Reading the interface of a minibinder, one side chain at a time

A protein surface that mixes aromatic rings with charged and amide side chains poses an awkward problem: a binder must cover the greasy parts without stranding polar groups away from water. The target here, peptide-N4-(N-acetyl-beta-glucosaminyl)asparagine amidase A protein from sordariomyceta, presents such a surface to a helical minibinder of 77 residues. All structures and effects on binding described here are computed, not measured.

The target sequence, possibly one domain of the protein: MGTNGNNGTSSTNDLSVPQALELARESEQGAENPAVIRVLENAIETIWGKLQAEPTSYVMTREEFAVFNYFQRRFEGHELAVDARRRYWDSFQGSTESG

The starting binder: NLLPDATVEIIIEDLKEAIAIAERNPDEEVLEDLERVIKRVLKRVEPKFKRILRRLLRIVRRLIRRVRRMKRLARLQ

The predicted pose of the binder on its target:
Amino acid sequence: MGTNGNNGTSSTNDLSVPQALELARESEQGAENPAVIRVLENAIETIWGKLQAEPTSYVMTREEFAVFNYFQRRFEGHELAVDARRRYWDSFQGSTESG
Amino acid sequence: NLLPDATVEIIIEDLKEAIAIAERNPDEEVLEDLERVIKRVLKRVEPKFKRILRRLLRIVRRLIRRVRRMKRLARLQ
């Protein structure tokens, strides 16, 4: 017997970003799910805000990068987006290699 | 100066996801960045990772050629 700590509506409204990405990737139905859309749209708005606030220094986390890639077409060619993706990949390779 | 195996595994998973997205929504700049990343990582991995990274590189290069061709055709219209 599963206990609902919150009712089922709360569960769908509390989708994590990784869960929303998984559902969106699984099917067109998942990508069109209003709860999924809301979670991902909120996430991308937050990421974009951080990027605009620190356009030369903000480094996305792995989770943020996955959201950013999901919305790749939205920011196609935007120089802030290009630079943000480059900083993400550079973070794995040690930015101090130039030394 | 080899990357730790666990880090390389993460990078490969992230690359696979980014490439899958780019296949559906191609963007030349994103693909060129992916190509650059794969080339850099190839220099810093144990041999056991080179086969998969070279395969991903071939996919990315094929996608870049396709995007460039589509852009040329669009300009001719």

The binder meets the target mainly through its first two helices and the loop between them. Each mutant is made from, and compared with, the incumbent, meaning the best design so far.

In simulations of the complex, the N25D mutant is predicted to bind more favorably than the starting design. The binder's loop residue Asn25 hydrogen-bonds to target Arg73. Aspartate, nearly the same shape but negative, makes a salt bridge there and keeps the backbone hydrogen bond with target Gln72. The charge pairing probably explains the gain, and the edit is carried forward.

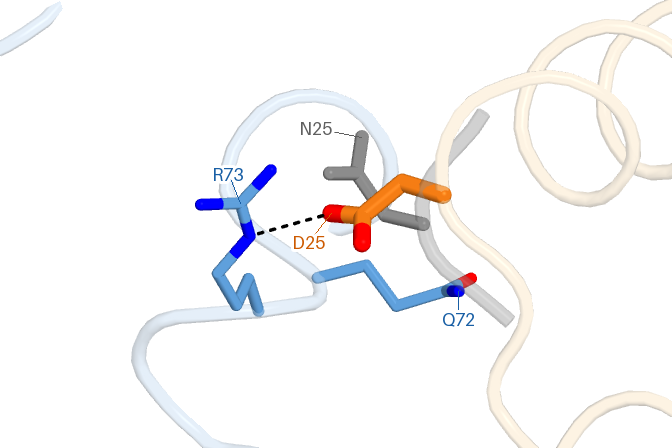
N25D is shown with the old side chain gray, the new one orange, and target Gln72 and Arg73 blue. In every panel, a dashed line is a polar contact in that particular model; some don't hold up in repeat predictions, and the text doesn't count them.

The L3N form of the binder is predicted to grip the target less tightly. Leu3, in the binder's opening loop, rests against target Gln93, whereas asparagine finds no lasting partner. A new contact between binder Thr7 and target Ser95 apparently fails to compensate, so leucine stays.

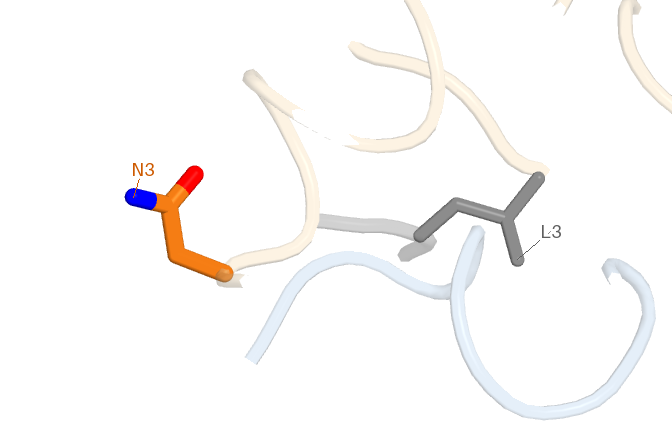
L3N is shown with the old binder laid onto the new pose and no target residue near enough to draw.

R36K leaves the design an about equally good binder in the model. Arg36, on the binder's second helix, sits near target Arg86, another positive charge. Lysine avoids that encounter but gains no steady contact, suggesting that the repulsion costs little. The incumbent stands.

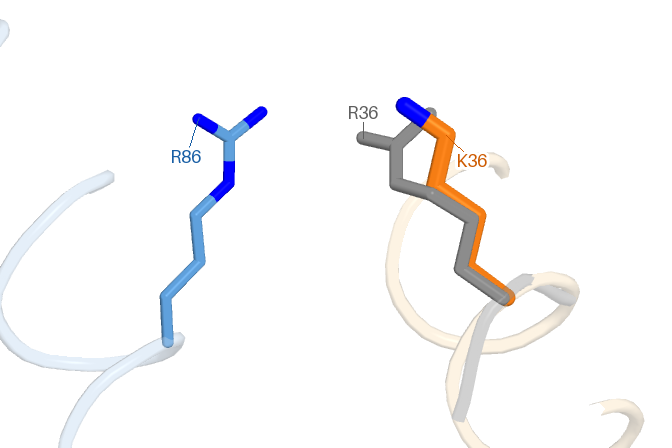
R36K is shown beside target Arg86.

In simulations, the D14E mutant is predicted to bind far less favorably than the incumbent. Asp14, on the binder's first helix, forms a salt bridge with target Arg62, hydrogen-bonds to target Tyr88 and lies against target Trp89. Glutamate still touches these residues and keeps the hydrogen bond, but loses the salt bridge. Its extra methylene probably misplaces the charge, and aspartate is retained.

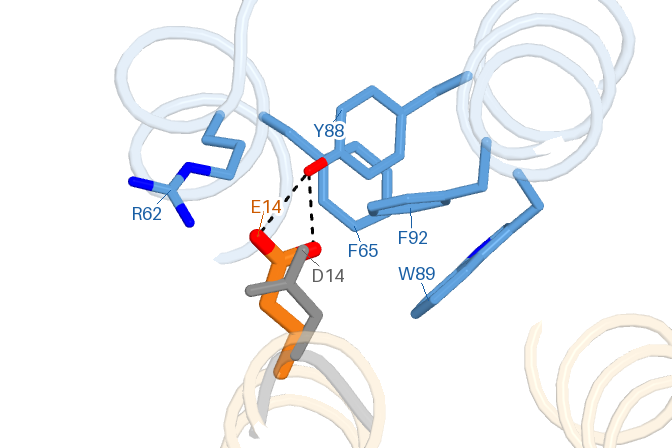
D14E is shown among target Arg62, Phe65, Tyr88, Trp89 and Phe92.

The D14W form is expected to hold the target far less tightly. The model cannot place this mutant reliably, so there are no new contacts to read. Tryptophan might seem suited to aromatic neighbors, but it is bulky and lacks the carboxylate that pairs with target Arg62. The edit is dropped.

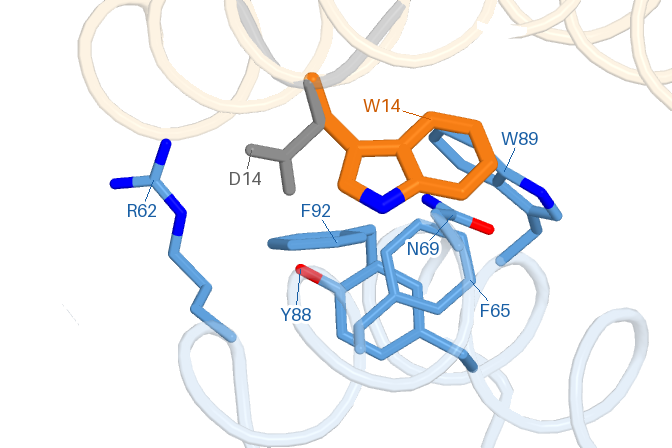
D14W is laid onto the earlier design's pose, among target Arg62, Phe65, Asn69, Tyr88, Trp89 and Phe92.

I11L leaves predicted binding about the same. Ile11, on the binder's first helix, touches target Phe92. Leucine keeps that contact and also reaches target Trp89, as does binder Ala18 in this mutant. Additional contacts do not guarantee a better design, and isoleucine stays.

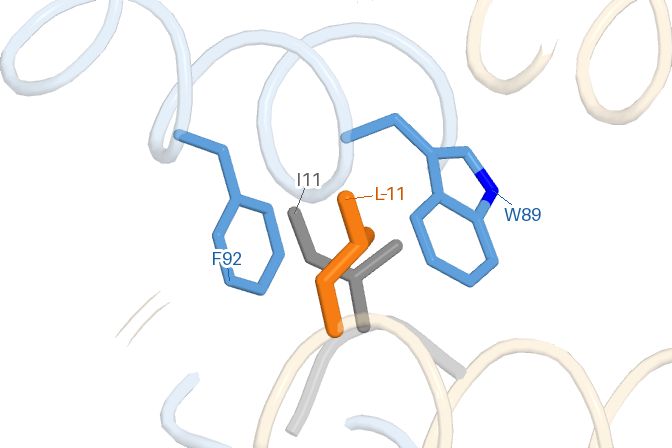
I11L is shown with target Trp89 and Phe92.

In the simulated complex, the R40K mutant is computed to bind about as favorably as the incumbent. Arg40, on the binder's second helix, pairs with target Asp90 and leans on target Gln93; lysine keeps only the latter contact. The salt bridge seems to add little, as often happens where water competes for the charges. The incumbent is unchanged.

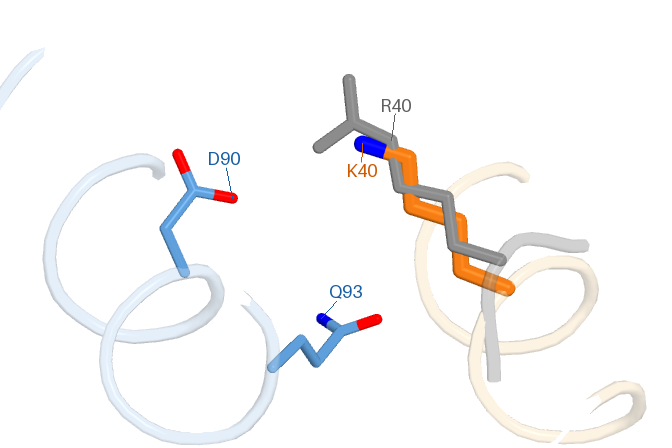
R40K is shown with target Asp90 and Gln93.

The E13R form is expected to grip the target less tightly. Glu13, on the binder's first helix, only grazes target Arg62, but the edit puts a positive charge beside that arginine. Trading mild attraction for repulsion is the likely cost, so glutamate remains.

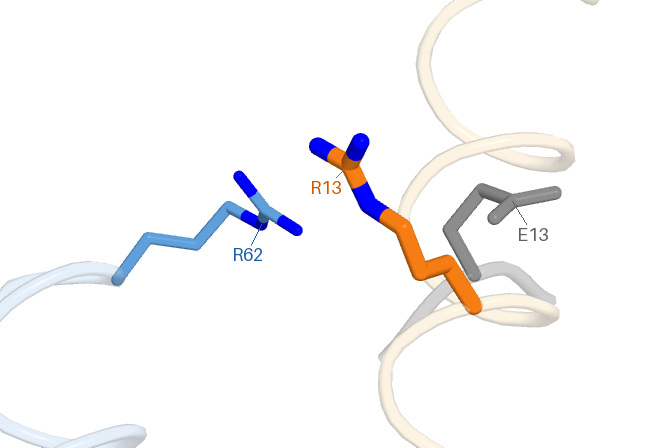
E13R is shown beside target Arg62.

D25S leaves the design a weaker predicted binder. Serine in the binder's loop hydrogen-bonds to target Glu76, but the salt bridge and packing with target Arg73 disappear, along with the backbone hydrogen bond to target Gln72. Aspartate stays, and its advantage over both neutral alternatives suggests that charge matters here.

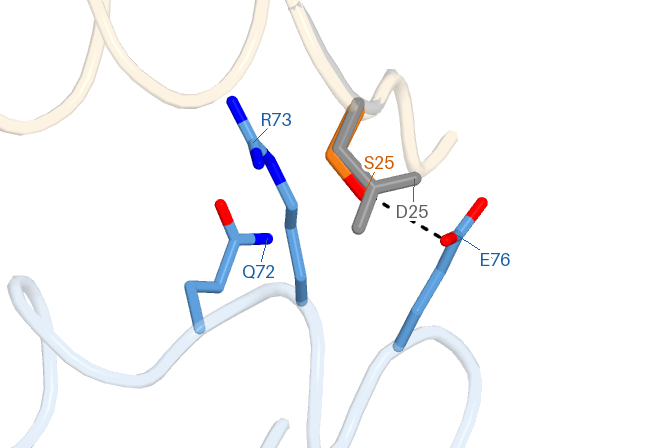
D25S is shown with the old binder laid onto the new pose, near target Gln72, Arg73 and Glu76.

In simulations, the D14G mutant is predicted to bind far less favorably and is set aside. No trustworthy arrangement of the complex emerges. Glycine cannot crowd anything, so bulk alone cannot explain this position's sensitivity. It removes the side chain that engages target Arg62 and Tyr88, and may also loosen the helix.

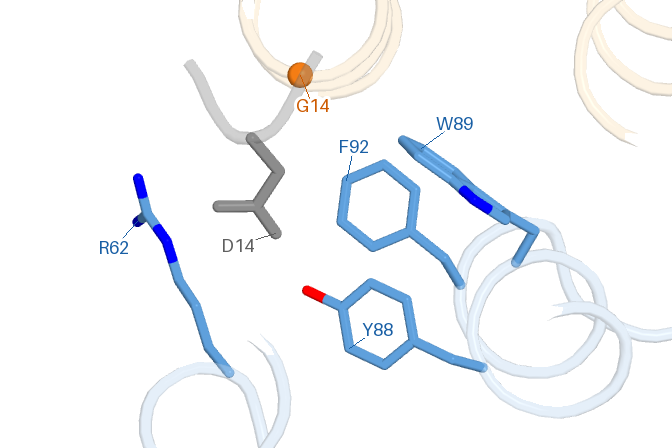
D14G is shown with target Arg62, Tyr88, Trp89 and Phe92.

The V37K form is predicted to grip far less tightly. Val37, on the binder's second helix, sits against target Trp89. With lysine, the binder's placement becomes uncertain. A plausible reading is that a long, charged side chain cannot replace a compact, nonpolar one against this ring. Valine is kept.

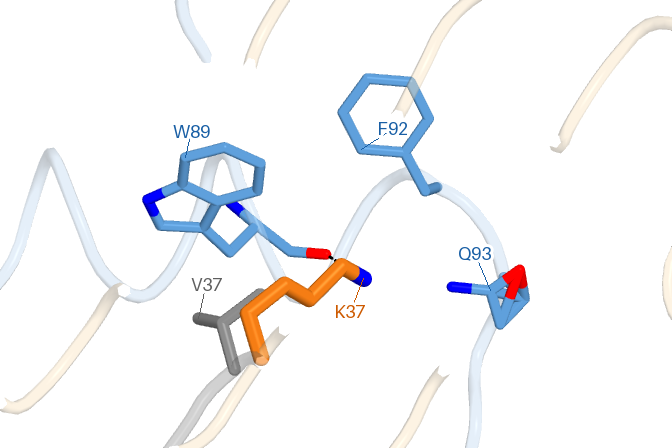
V37K is shown with target Trp89, Phe92 and Gln93.

I10W leaves the design a much weaker binder in the model. On the binder's first helix, tryptophan touches target Arg62 and Phe92, just as Ile10 does. Farther away, however, packing is lost between binder Asp25 and target Arg73, and between binder Val30 and target Gln72. The large ring may shift the whole binder, and the edit is discarded.

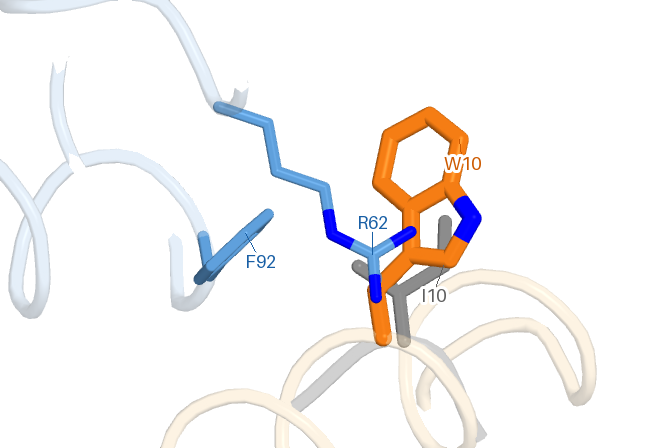
I10W is shown with target Arg62 and Phe92.

In the simulated complex, the A18V mutant is predicted to bind more favorably than the incumbent. Ala18, on the binder's first helix, only brushes target Asn69 and Trp89, whereas valine settles against target Phe65. The modest added bulk probably fills spare room beside that ring. This mutant becomes the incumbent.

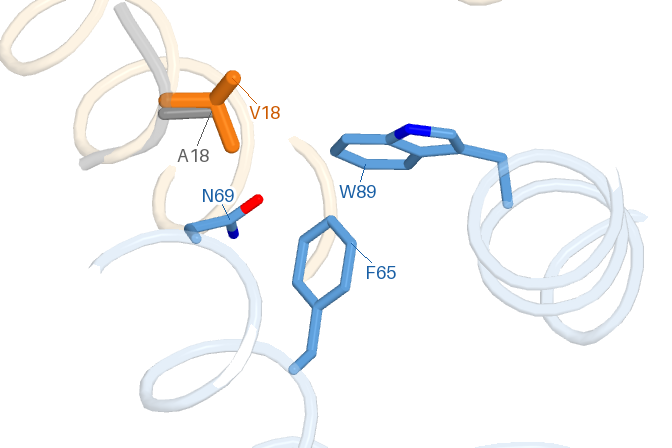
A18V is shown with target Phe65, Asn69 and Trp89.

The D33I form is expected to grip the target more tightly. Asp33, on the binder's second helix, both touches target Arg86 and forms a salt bridge with it; isoleucine keeps only the packing. Arginine has a hydrocarbon stem beneath its charged tip, and covering that stem may be worth more here than pairing charges. The edit is carried forward.

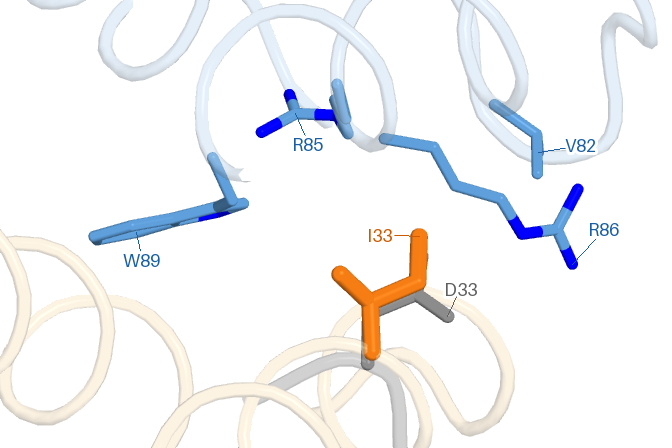
D33I is shown with target Val82, Arg85, Arg86 and Trp89.

I33E leaves the design a weaker binder by prediction. Glutamate touches target Arg85 and Trp89 instead of target Arg86, and forms no salt bridge. Binder Val30 loses contact with target Arg85, although binder Asp14 gains packing against target Tyr88. Both acids trail isoleucine, which suggests a preference for nonpolar character, and isoleucine stays.

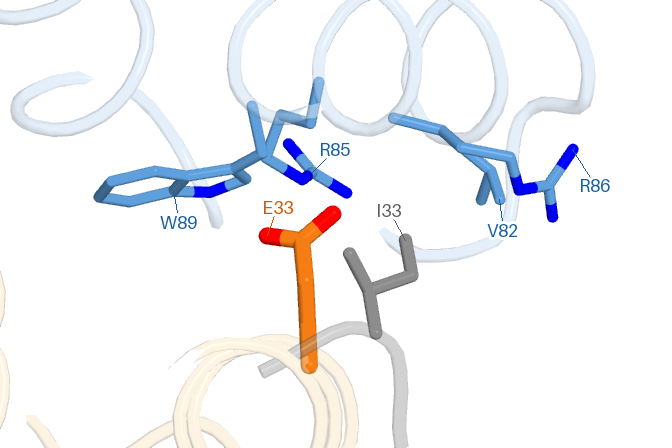
I33E is shown with target Val82, Arg85, Arg86 and Trp89.

In simulations, the D14Y mutant is computed to bind far less favorably than the incumbent. The modelled complex is too uncertain to interpret, but tyrosine's neutral hydroxyl cannot reproduce the salt bridge to target Arg62. Taken together, the replacements imply that this position needs both the charge and the short reach of aspartate, which is retained.

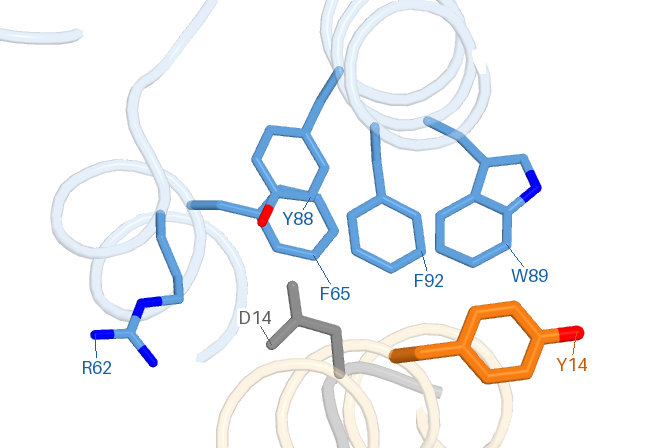
D14Y is shown among target Arg62, Phe65, Tyr88, Trp89 and Phe92.

The I11M form is expected to hold the target about as tightly. Methionine lies against target Phe92 as the binder's Ile11 does. Given the similar result with leucine, this spot seems to accept medium-sized nonpolar side chains of various shapes. The incumbent stands.

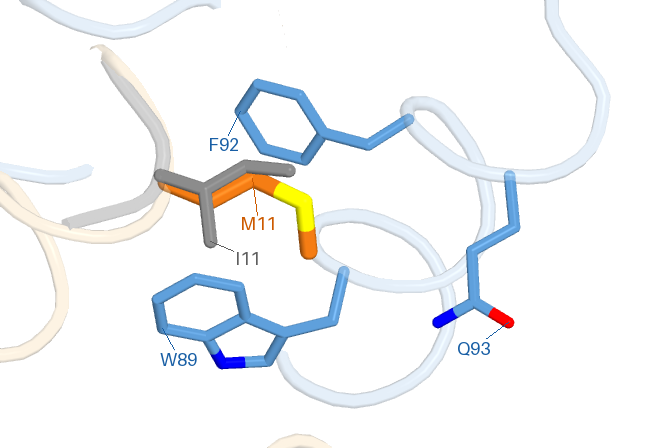
I11M is shown with target Trp89, Phe92 and Gln93.

A22N leaves the design a stronger predicted binder. Ala22, late in the binder's first helix, has no lasting contact with the target. Asparagine reaches far enough to hydrogen-bond with target Gln72, which probably accounts for the gain, and the edit is kept.

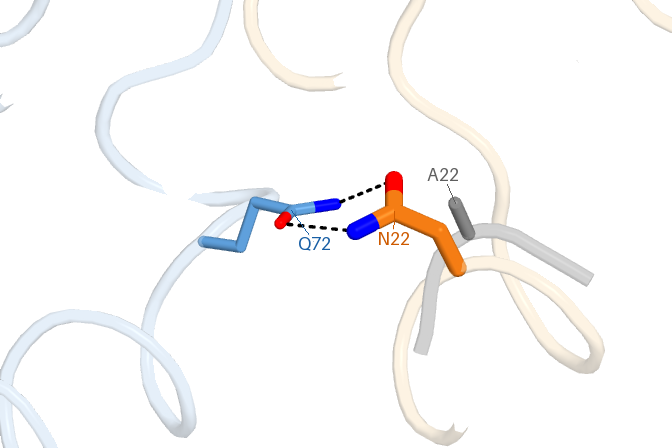
A22N is shown beside target Gln72.

The best design overall is A18V+A22N+N25D+D33I. It is predicted to bind far better than the start, and its interface is modelled with confidence.

Its sequence: NLLPDATVEIIIEDLKEVIAINERDPDEEVLEILERVIKRVLKRVEPKFKRILRRLLRIVRRLIRRVRRMKRLARLQ

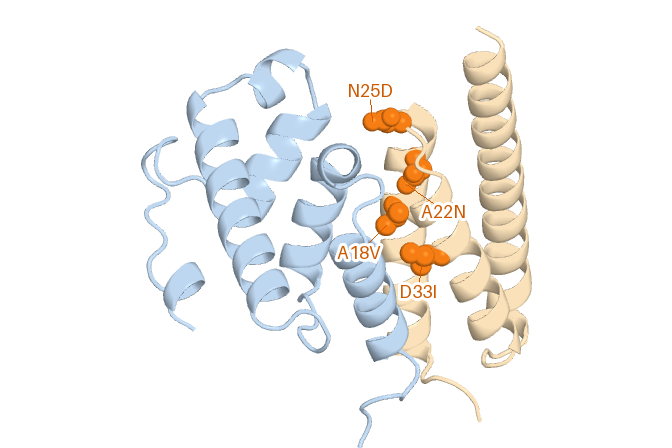
The whole final complex is shown with the target pale blue, the binder pale orange, and side chains that differ from the start as orange spheres.

The predictions favor, above all, aspartate at binder position 14, where it engages target Arg62, Tyr88 and Trp89. Around it they favor nonpolar side chains of moderate size: binder Ile10 against target Arg62 and Phe92, binder Val37 against target Trp89, binder Val18 against target Phe65, and binder Ile33 against target Arg86. The preferred polar partners are binder Asn22 for target Gln72, binder Asp25 for target Arg73, and binder Glu13 for target Arg62, a pair that forms a salt bridge in the final model. Binder positions 11, 36 and 40 tolerate the conservative swaps tried.

On the binder, the predictions argue against replacing Asp14 even with glutamate, and against a large ring at position 10, a positive charge at 13 or 37, an acid at 33, or asparagine in place of Leu3. A nearby target arginine does not always call for an acid: Arg62 and Arg73 appear to reward one, while Arg86 seems better served by nonpolar packing.